# Side-chain preferences of a minibinder against a Streptomyces HxlR-family regulator

The binder covered a largely helical surface of its target, an HxlR-family transcriptional regulator from Streptomyces. Leucine, valine and alanine side chains gave this surface a nonpolar patch, bordered by charged residues on the helices and adjoining loops.

Target sequence: METDFDHEGNGRHEDHRERGAVGGCGRGSEVLPRGRAPRATLELIAGKWTMLALVALADGRALRFNELRRRLDGVTQKMLTQTLRALEREGLLTRTVFPTVPPRVEYRLTALGEEIAQLVTRIAEWSASRADQLCAARATFDRRAPHPRPLSA

The starting design was a helical minibinder of 82 residues: SWREMVRRALEIAEARLLGRLAELEERGAPEAAIELRRRRVPRHRREKAEVLERAAAARTPGEERRVLQRYAAIYLRVMLAN

All structures and effects described here came from computation, and none was measured in the laboratory. In each round, mutations were made in the binder that was the best design so far, and the variant was compared with it.

## The third helix and the target's charged border

In round 1, Arg70Gln/Ala72Leu reduced predicted binding. Both positions lay on the binder's third helix, where Arg70 had sat near the like-charged target Arg71 and Ala72 had rested against target Thr121. Glutamine should have eased that repulsion, while leucine needed more room than alanine. The variant could not be placed reliably on the target, so neither effect could be examined.

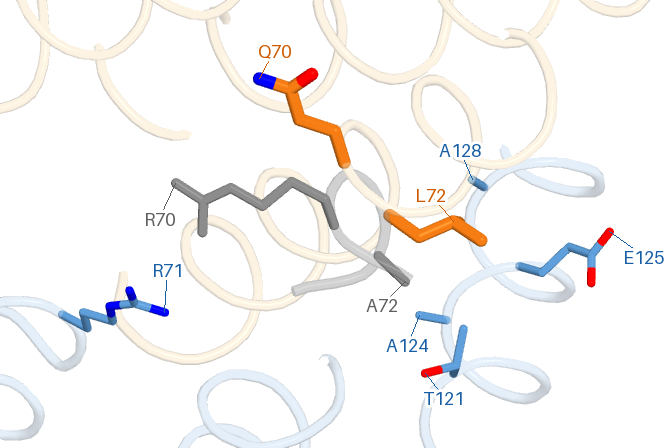
Arg70Gln/Ala72Leu, with old side chains in gray, new ones in orange, and target Arg71, Thr121, Ala124, Glu125 and Ala128 in blue. Dashes in these pictures mark polar contacts in a single prediction; a bond that most other predictions lack is treated as absent in the text.

Round 2 tested Ala72Leu/Tyr75Met, and computed binding went down sharply. Binder Tyr75, also on the third helix, had lain against target Ala124, Ser127 and Ala128 and hydrogen-bonded to the serine. Methionine has neither its ring nor its hydroxyl. Again no dependable complex emerged, and the loss could not be divided between the mutations.

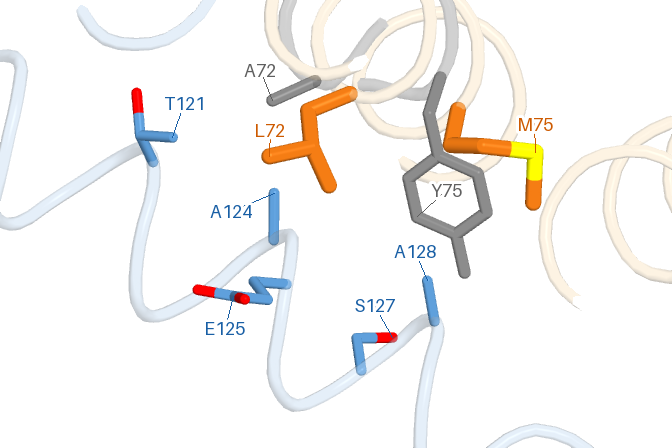
Ala72Leu/Tyr75Met beside target Thr121, Ala124, Glu125, Ser127 and Ala128.

Leu68Arg, in round 3, gave a large predicted gain. The leucine on the binder's third helix had only grazed target Thr121 and Glu125, whereas arginine formed a salt bridge with Glu125. A long, positive side chain appeared to suit this acidic edge much better. Elsewhere, binder Arg40 exchanged its packing against target Asp73 for a hydrogen bond to that residue's backbone. The mutation was carried forward.

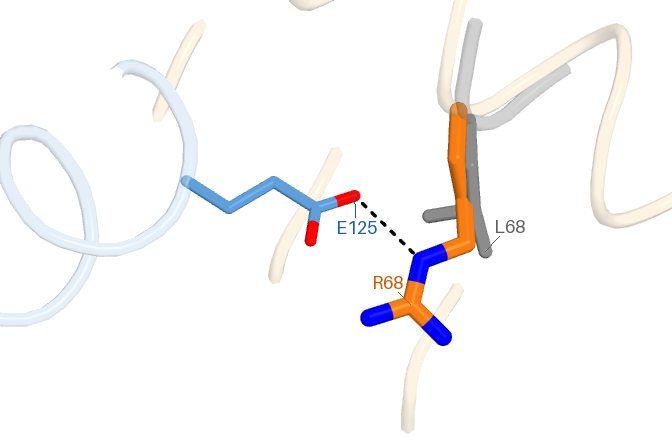
Leu68Arg and target Glu125.

## The Asp73 loop and the nonpolar patch

In round 4, Arg43Ser lowered computed binding. From the binder's second helix, Arg43 had made a salt bridge with target Asp73 and a hydrogen bond to the backbone of target Arg70. Serine kept no lasting contact, probably because it was too short and lacked the charge. Binder Arg40 also lost its hydrogen bond to the target backbone, and Arg43 was retained.

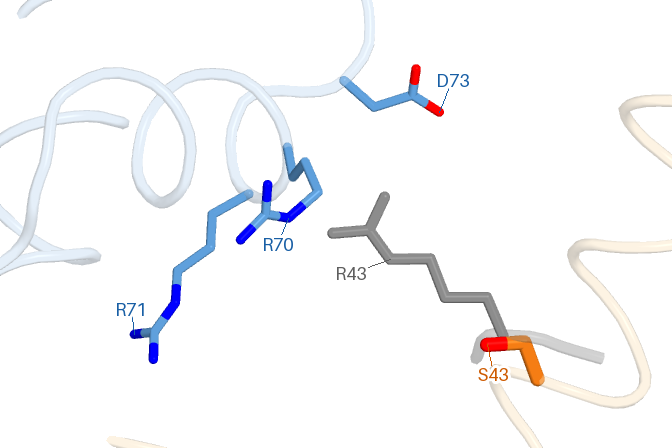
Arg43Ser near target Arg70, Arg71 and Asp73.

Arg40Asn/Leu76Trp produced a large predicted loss in round 5. On the binder's second helix, Asn40 still hydrogen-bonded to target Asp73 but could not replace arginine's salt bridge. On the third, Leu76 had nestled against target Val55 and Ala124; tryptophan also reached Met51, Val120 and Ile123 and hydrogen-bonded to the Val120 backbone. The missing charge, the added bulk or both may have been responsible.

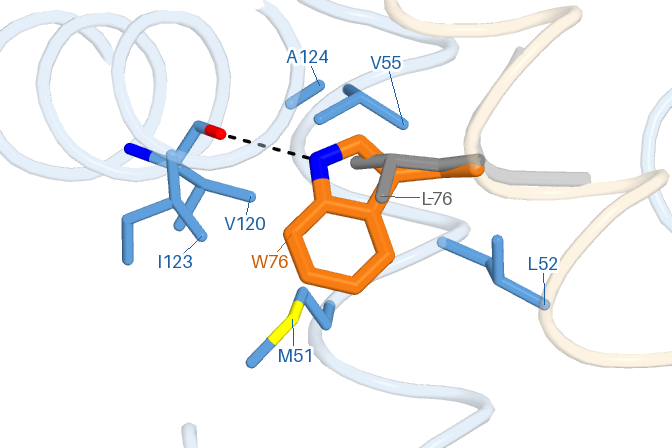
Leu76Trp among target Met51, Leu52, Val55, Val120, Ile123 and Ala124.

Round 6 introduced Ala73Val/Arg77Trp, and predicted binding was greatly reduced. Valine extended binder position 73 from target Val55 to Ala56. Binder Arg77 had only brushed target Leu52, Arg71 and Asp73, while tryptophan pressed against Leu52 and Asp73 and hydrogen-bonded to the latter's backbone. The binder shifted on the target, suggesting that its third helix could not accommodate the larger pair in its earlier position.

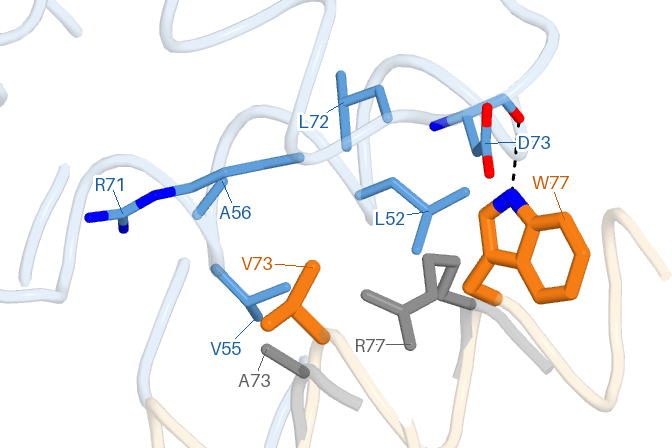
Ala73Val/Arg77Trp with target Leu52, Val55, Ala56, Arg71, Leu72 and Asp73.

With Arg40Asp in round 7, computed binding went down. The mutation replaced a salt bridge to target Asp73, and a hydrogen bond to its backbone, with a nearby negative charge. Binder Arg43 also lost its links to target Arg70 and Asp73. Together with round 4, this pointed to a preference for positive side chains opposite the loop.

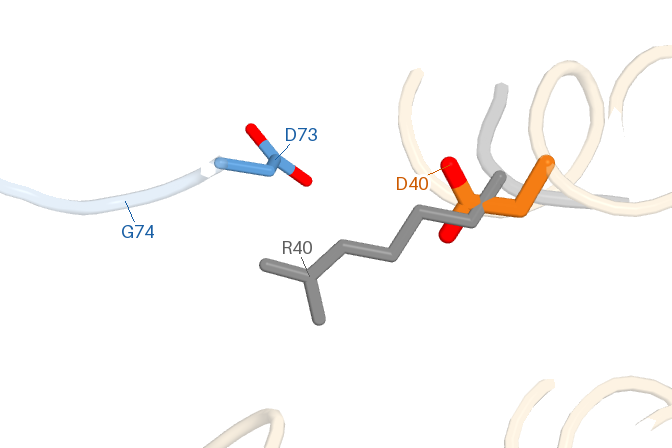
Arg40Asp next to target Asp73 and Gly74.

In round 8, Leu76Phe strongly reduced predicted binding. Phenylalanine preserved the leucine's contacts with target Val55 and Ala124 and added Leu52, Val120 and Ile123. Binder Arg77 gained a salt bridge to target Asp73, but binder Arg40 and Tyr75 lost hydrogen bonds to the target backbone. As with tryptophan, touching more of the patch did not mean a better fit, and the ring may have disturbed the seating of the helix.

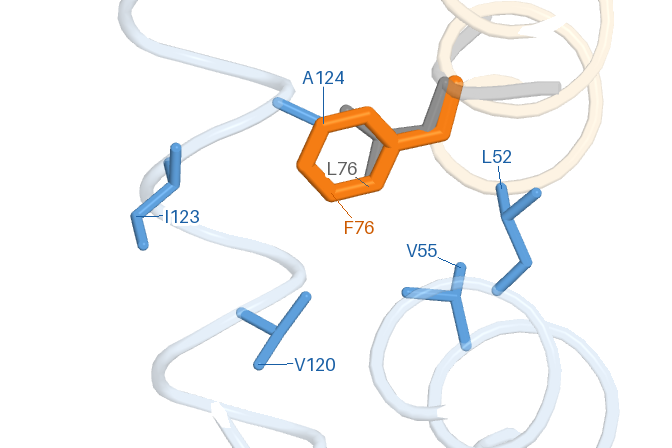
Leu76Phe among target Leu52, Val55, Val120, Ile123 and Ala124.

## The rim of the nonpolar patch

Round 9 paired Gln69Tyr/Tyr75Arg and gave a large predicted loss. Binder Gln69, on the third helix, had touched target Ala58, and tyrosine added Gln118 and Thr121. At binder position 75, arginine hydrogen-bonded to target Ser127 and the Ala124 backbone but packed only against Ala128. Polar contacts may have been a poor substitute for the ring's flat surface, although the mutations were not separated here.

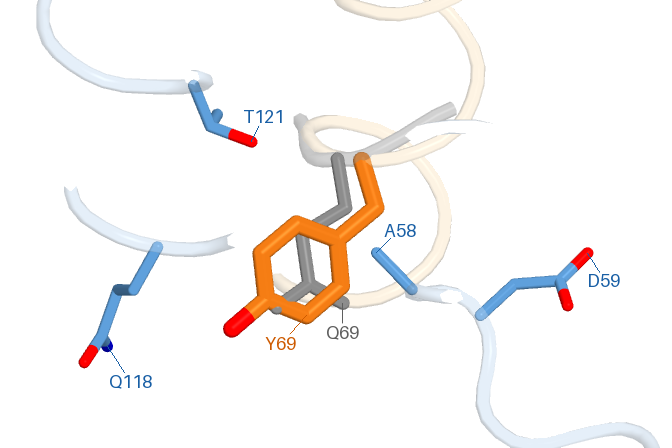
Gln69Tyr with target Ala58, Asp59, Gln118 and Thr121.

Ala73Met left predicted binding essentially unchanged in round 10. Methionine maintained the alanine's contact with target Val55 and reached Ala56 and Arg71, while binder Arg40 lost its hydrogen bond to the target backbone. The position seemed to tolerate a longer, flexible side chain without benefiting from it, and alanine stayed.

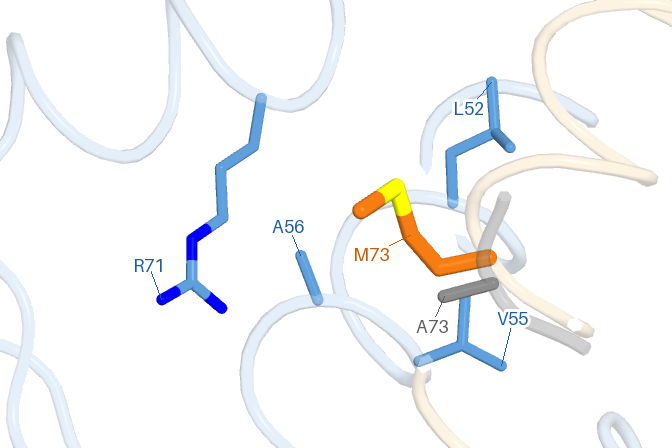
Ala73Met beside target Leu52, Val55, Ala56 and Arg71.

In round 11, Gln69Leu/Ala81Trp brought a predicted loss. Binder Leu69 remained against target Ala58 and also met Thr121. Near the binder's C-terminus, Ala81 had rested on target Trp49; tryptophan instead lay against target Asp73 and hydrogen-bonded to its backbone. Contacts were mostly gained, so they did not readily explain the result.

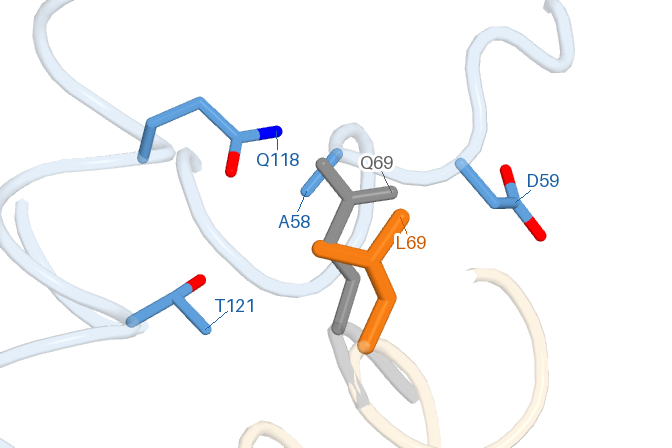
Gln69Leu near target Ala58, Asp59, Gln118 and Thr121.

Tyr75Ile followed in round 12, and computed binding fell steeply. Tyrosine had covered target Ala124, Ser127 and Ala128, with hydrogen bonds to Ser127 and the Ala128 backbone. Isoleucine only skimmed the alanines, and binder Gln69 lost contact with target Ala58. This single mutation supported the inference that the site favored tyrosine's combination of ring and hydroxyl, which methionine and arginine also lacked.

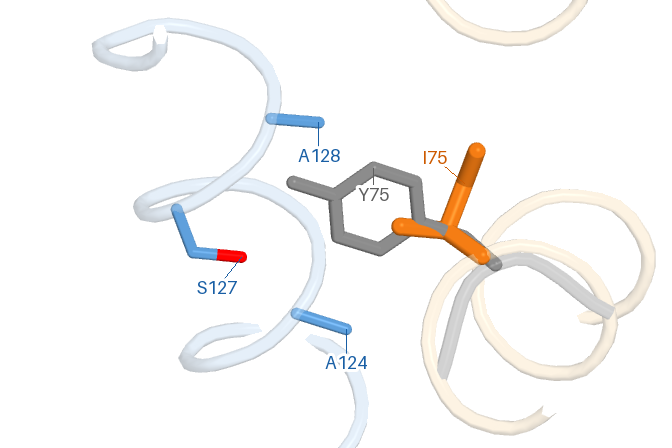
Tyr75Ile facing target Ala124, Ser127 and Ala128.

## The binder's C-terminus and the middle of the interface

In round 13, Ala81Asn improved predicted binding. Asparagine preserved the alanine's contact with target Trp49 and added hydrogen bonds to target Lys48 and the backbone of Leu72 and Asp73. Its compact amide can both donate and accept hydrogen bonds, which probably let it engage these groups without leaving Trp49 as tryptophan had. Asn81 joined Arg68 in the best design so far.

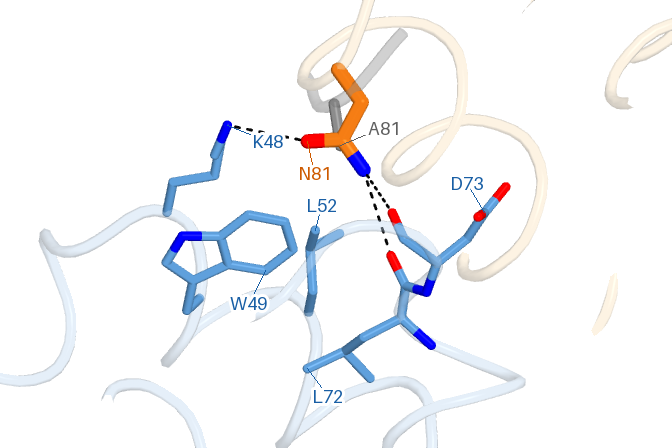
Ala81Asn with target Lys48, Trp49, Leu52, Leu72 and Asp73.

Round 14 tested Leu76Glu, which caused a large predicted loss. Leucine had supplied a nonpolar partner for target Val55 and Ala124, and with glutamate no bound arrangement could be modelled with confidence. The likely reason was the cost of stripping water from a carboxylate to bury it against a hydrophobic surface.

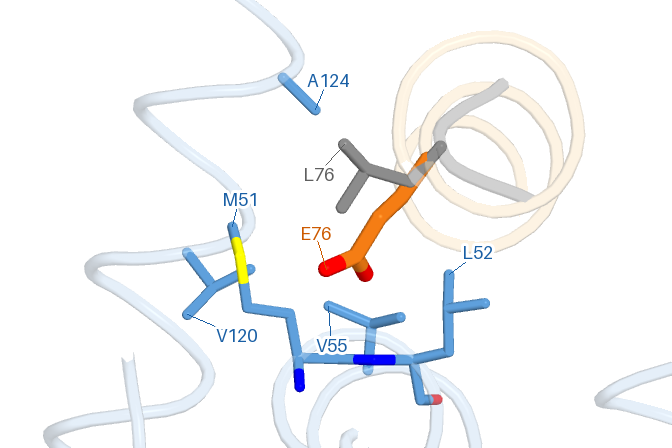
Leu76Glu, overlaid on the earlier design's pose, with target Met51, Leu52, Val55, Val120 and Ala124.

With Ala72Trp/Arg77Val in round 15, computed binding dropped markedly. Binder Trp72 spread from target Thr121 across Ala124, Glu125 and Ala128 and hydrogen-bonded to Glu125, while binder Arg68 lost its salt bridge to that residue. Binder Arg77 had by then been resting against target Leu72, which valine scarcely reached. Competition for Glu125 was a plausible cause, but the shorter side chain at position 77 may also have contributed.

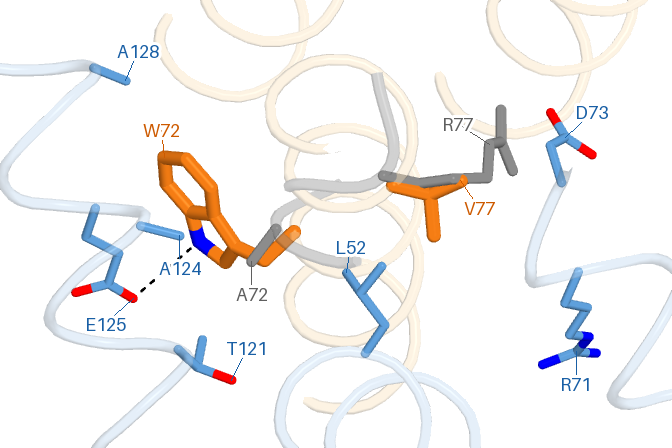
Ala72Trp/Arg77Val with target Leu52, Arg71, Asp73, Thr121, Ala124, Glu125 and Ala128.

## The target's Glu125 helix and neighboring sites

Ala9Gly/Tyr71Phe raised computed binding in round 16. Position 9, on the binder's first helix, made only glancing contact with target Ala128 before and after. On the third helix, Phe71 settled against target Glu125, which tyrosine had hardly met, and binder Met5 came to rest there too. Closer packing around the glutamate may explain the gain, although neither mutation was tested alone. Both were carried forward.

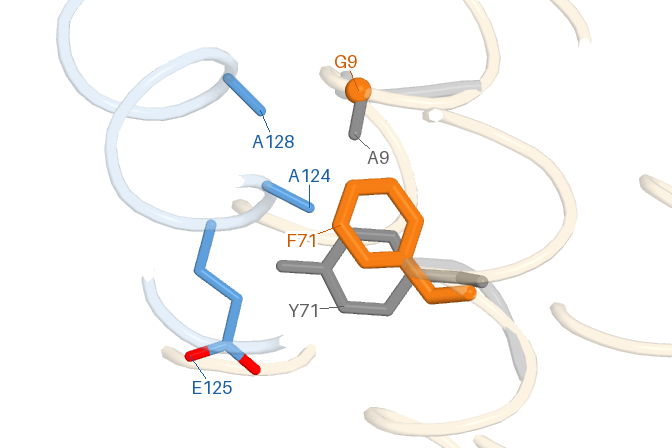
Ala9Gly/Tyr71Phe near target Ala124, Glu125 and Ala128.

In round 17, Arg40Val/Leu76Glu greatly reduced predicted binding. The mutations removed the arginine that had paired with target Asp73 and the leucine that had covered target Val55 and Ala124, and no reliable complex was obtained. Leu76Glu alone had already done similar damage, so the effect of valine could not be judged.

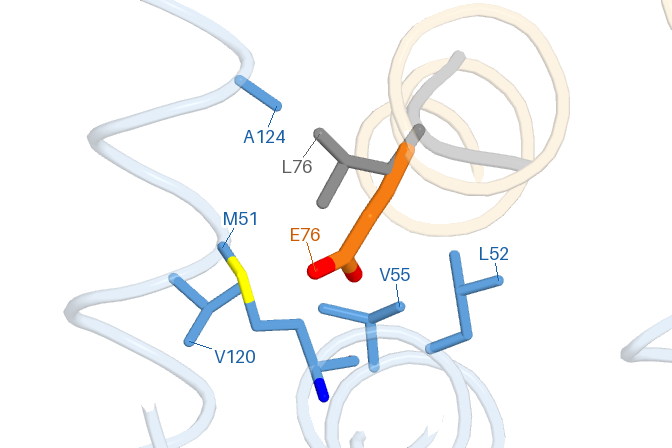
Leu76Glu, superimposed on the earlier design's pose, among target Met51, Leu52, Val55, Val120 and Ala124.

Round 18 introduced Arg8Gln, and predicted binding stayed about the same. Arg8, on the binder's first helix, had formed a salt bridge with target Asp132, whereas glutamine made no persistent contact. Binder Arg77 also stopped packing against target Asp73. The bridge apparently contributed little, perhaps because water screened it, and the mutation was not adopted.

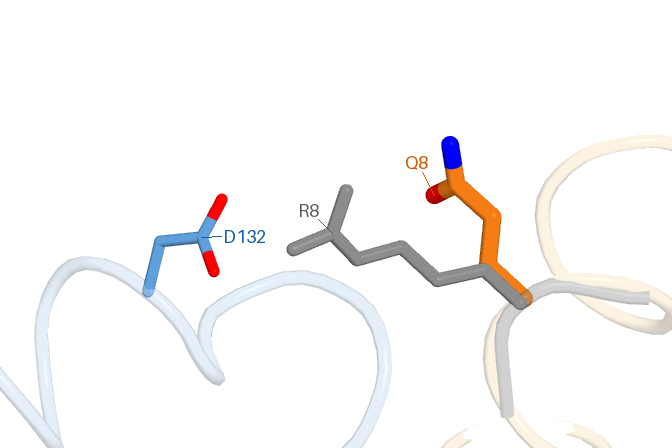
Arg8Gln and target Asp132.

## The interface as a whole

The best design overall was the round 16 variant, which carried Ala9Gly/Leu68Arg/Tyr71Phe/Ala81Asn. Its predicted binding was much improved over the start, and its interface was modelled with confidence.

Final sequence: SWREMVRRGLEIAEARLLGRLAELEERGAPEAAIELRRRRVPRHRREKAEVLERAAAARTPGEERRVRQRFAAIYLRVMLNN

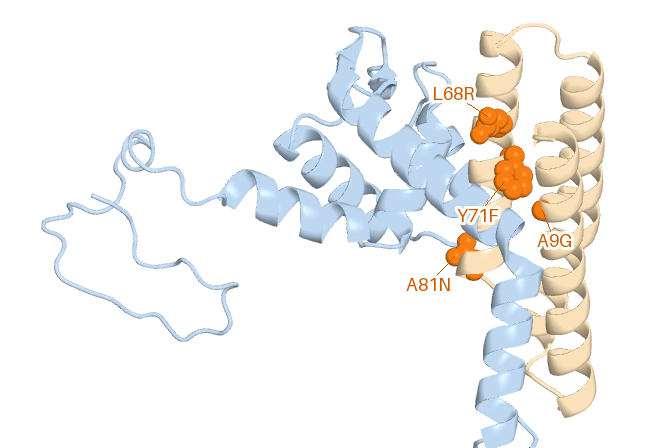
The whole final complex, with the target in pale blue, the binder in pale orange and side chains that differ from the start as orange spheres.

The predictions favored an interface built on the binder's third helix. Position 76 called for a medium-sized aliphatic side chain, leucine, against target Val55 and Ala124. Position 75 called for tyrosine, lying across target Ala124 and Ala128 and hydrogen-bonding to Ser127. Alanine sufficed at binder positions 72 and 73, with methionine tolerated at 73.

Around this center, the predictions favored binder Arg40 and Arg43 opposite target Asp73, binder Arg68 opposite target Glu125, and a small amide at position 81 to link target Lys48 with the loop backbone. Binder Phe71 and Gly9 were favored as a pair, while the charge at position 8 appeared dispensable.

The changes to avoid, by the same predictions, were a negative charge or an aromatic ring at position 76, replacement of Tyr75, and removal or reversal of the positive charges at positions 40 and 43. Larger residues at position 72 and replacements of Arg77 also accompanied predicted losses, though they were tried only in combinations. Bulk that merely touched more of the target brought no predicted gain.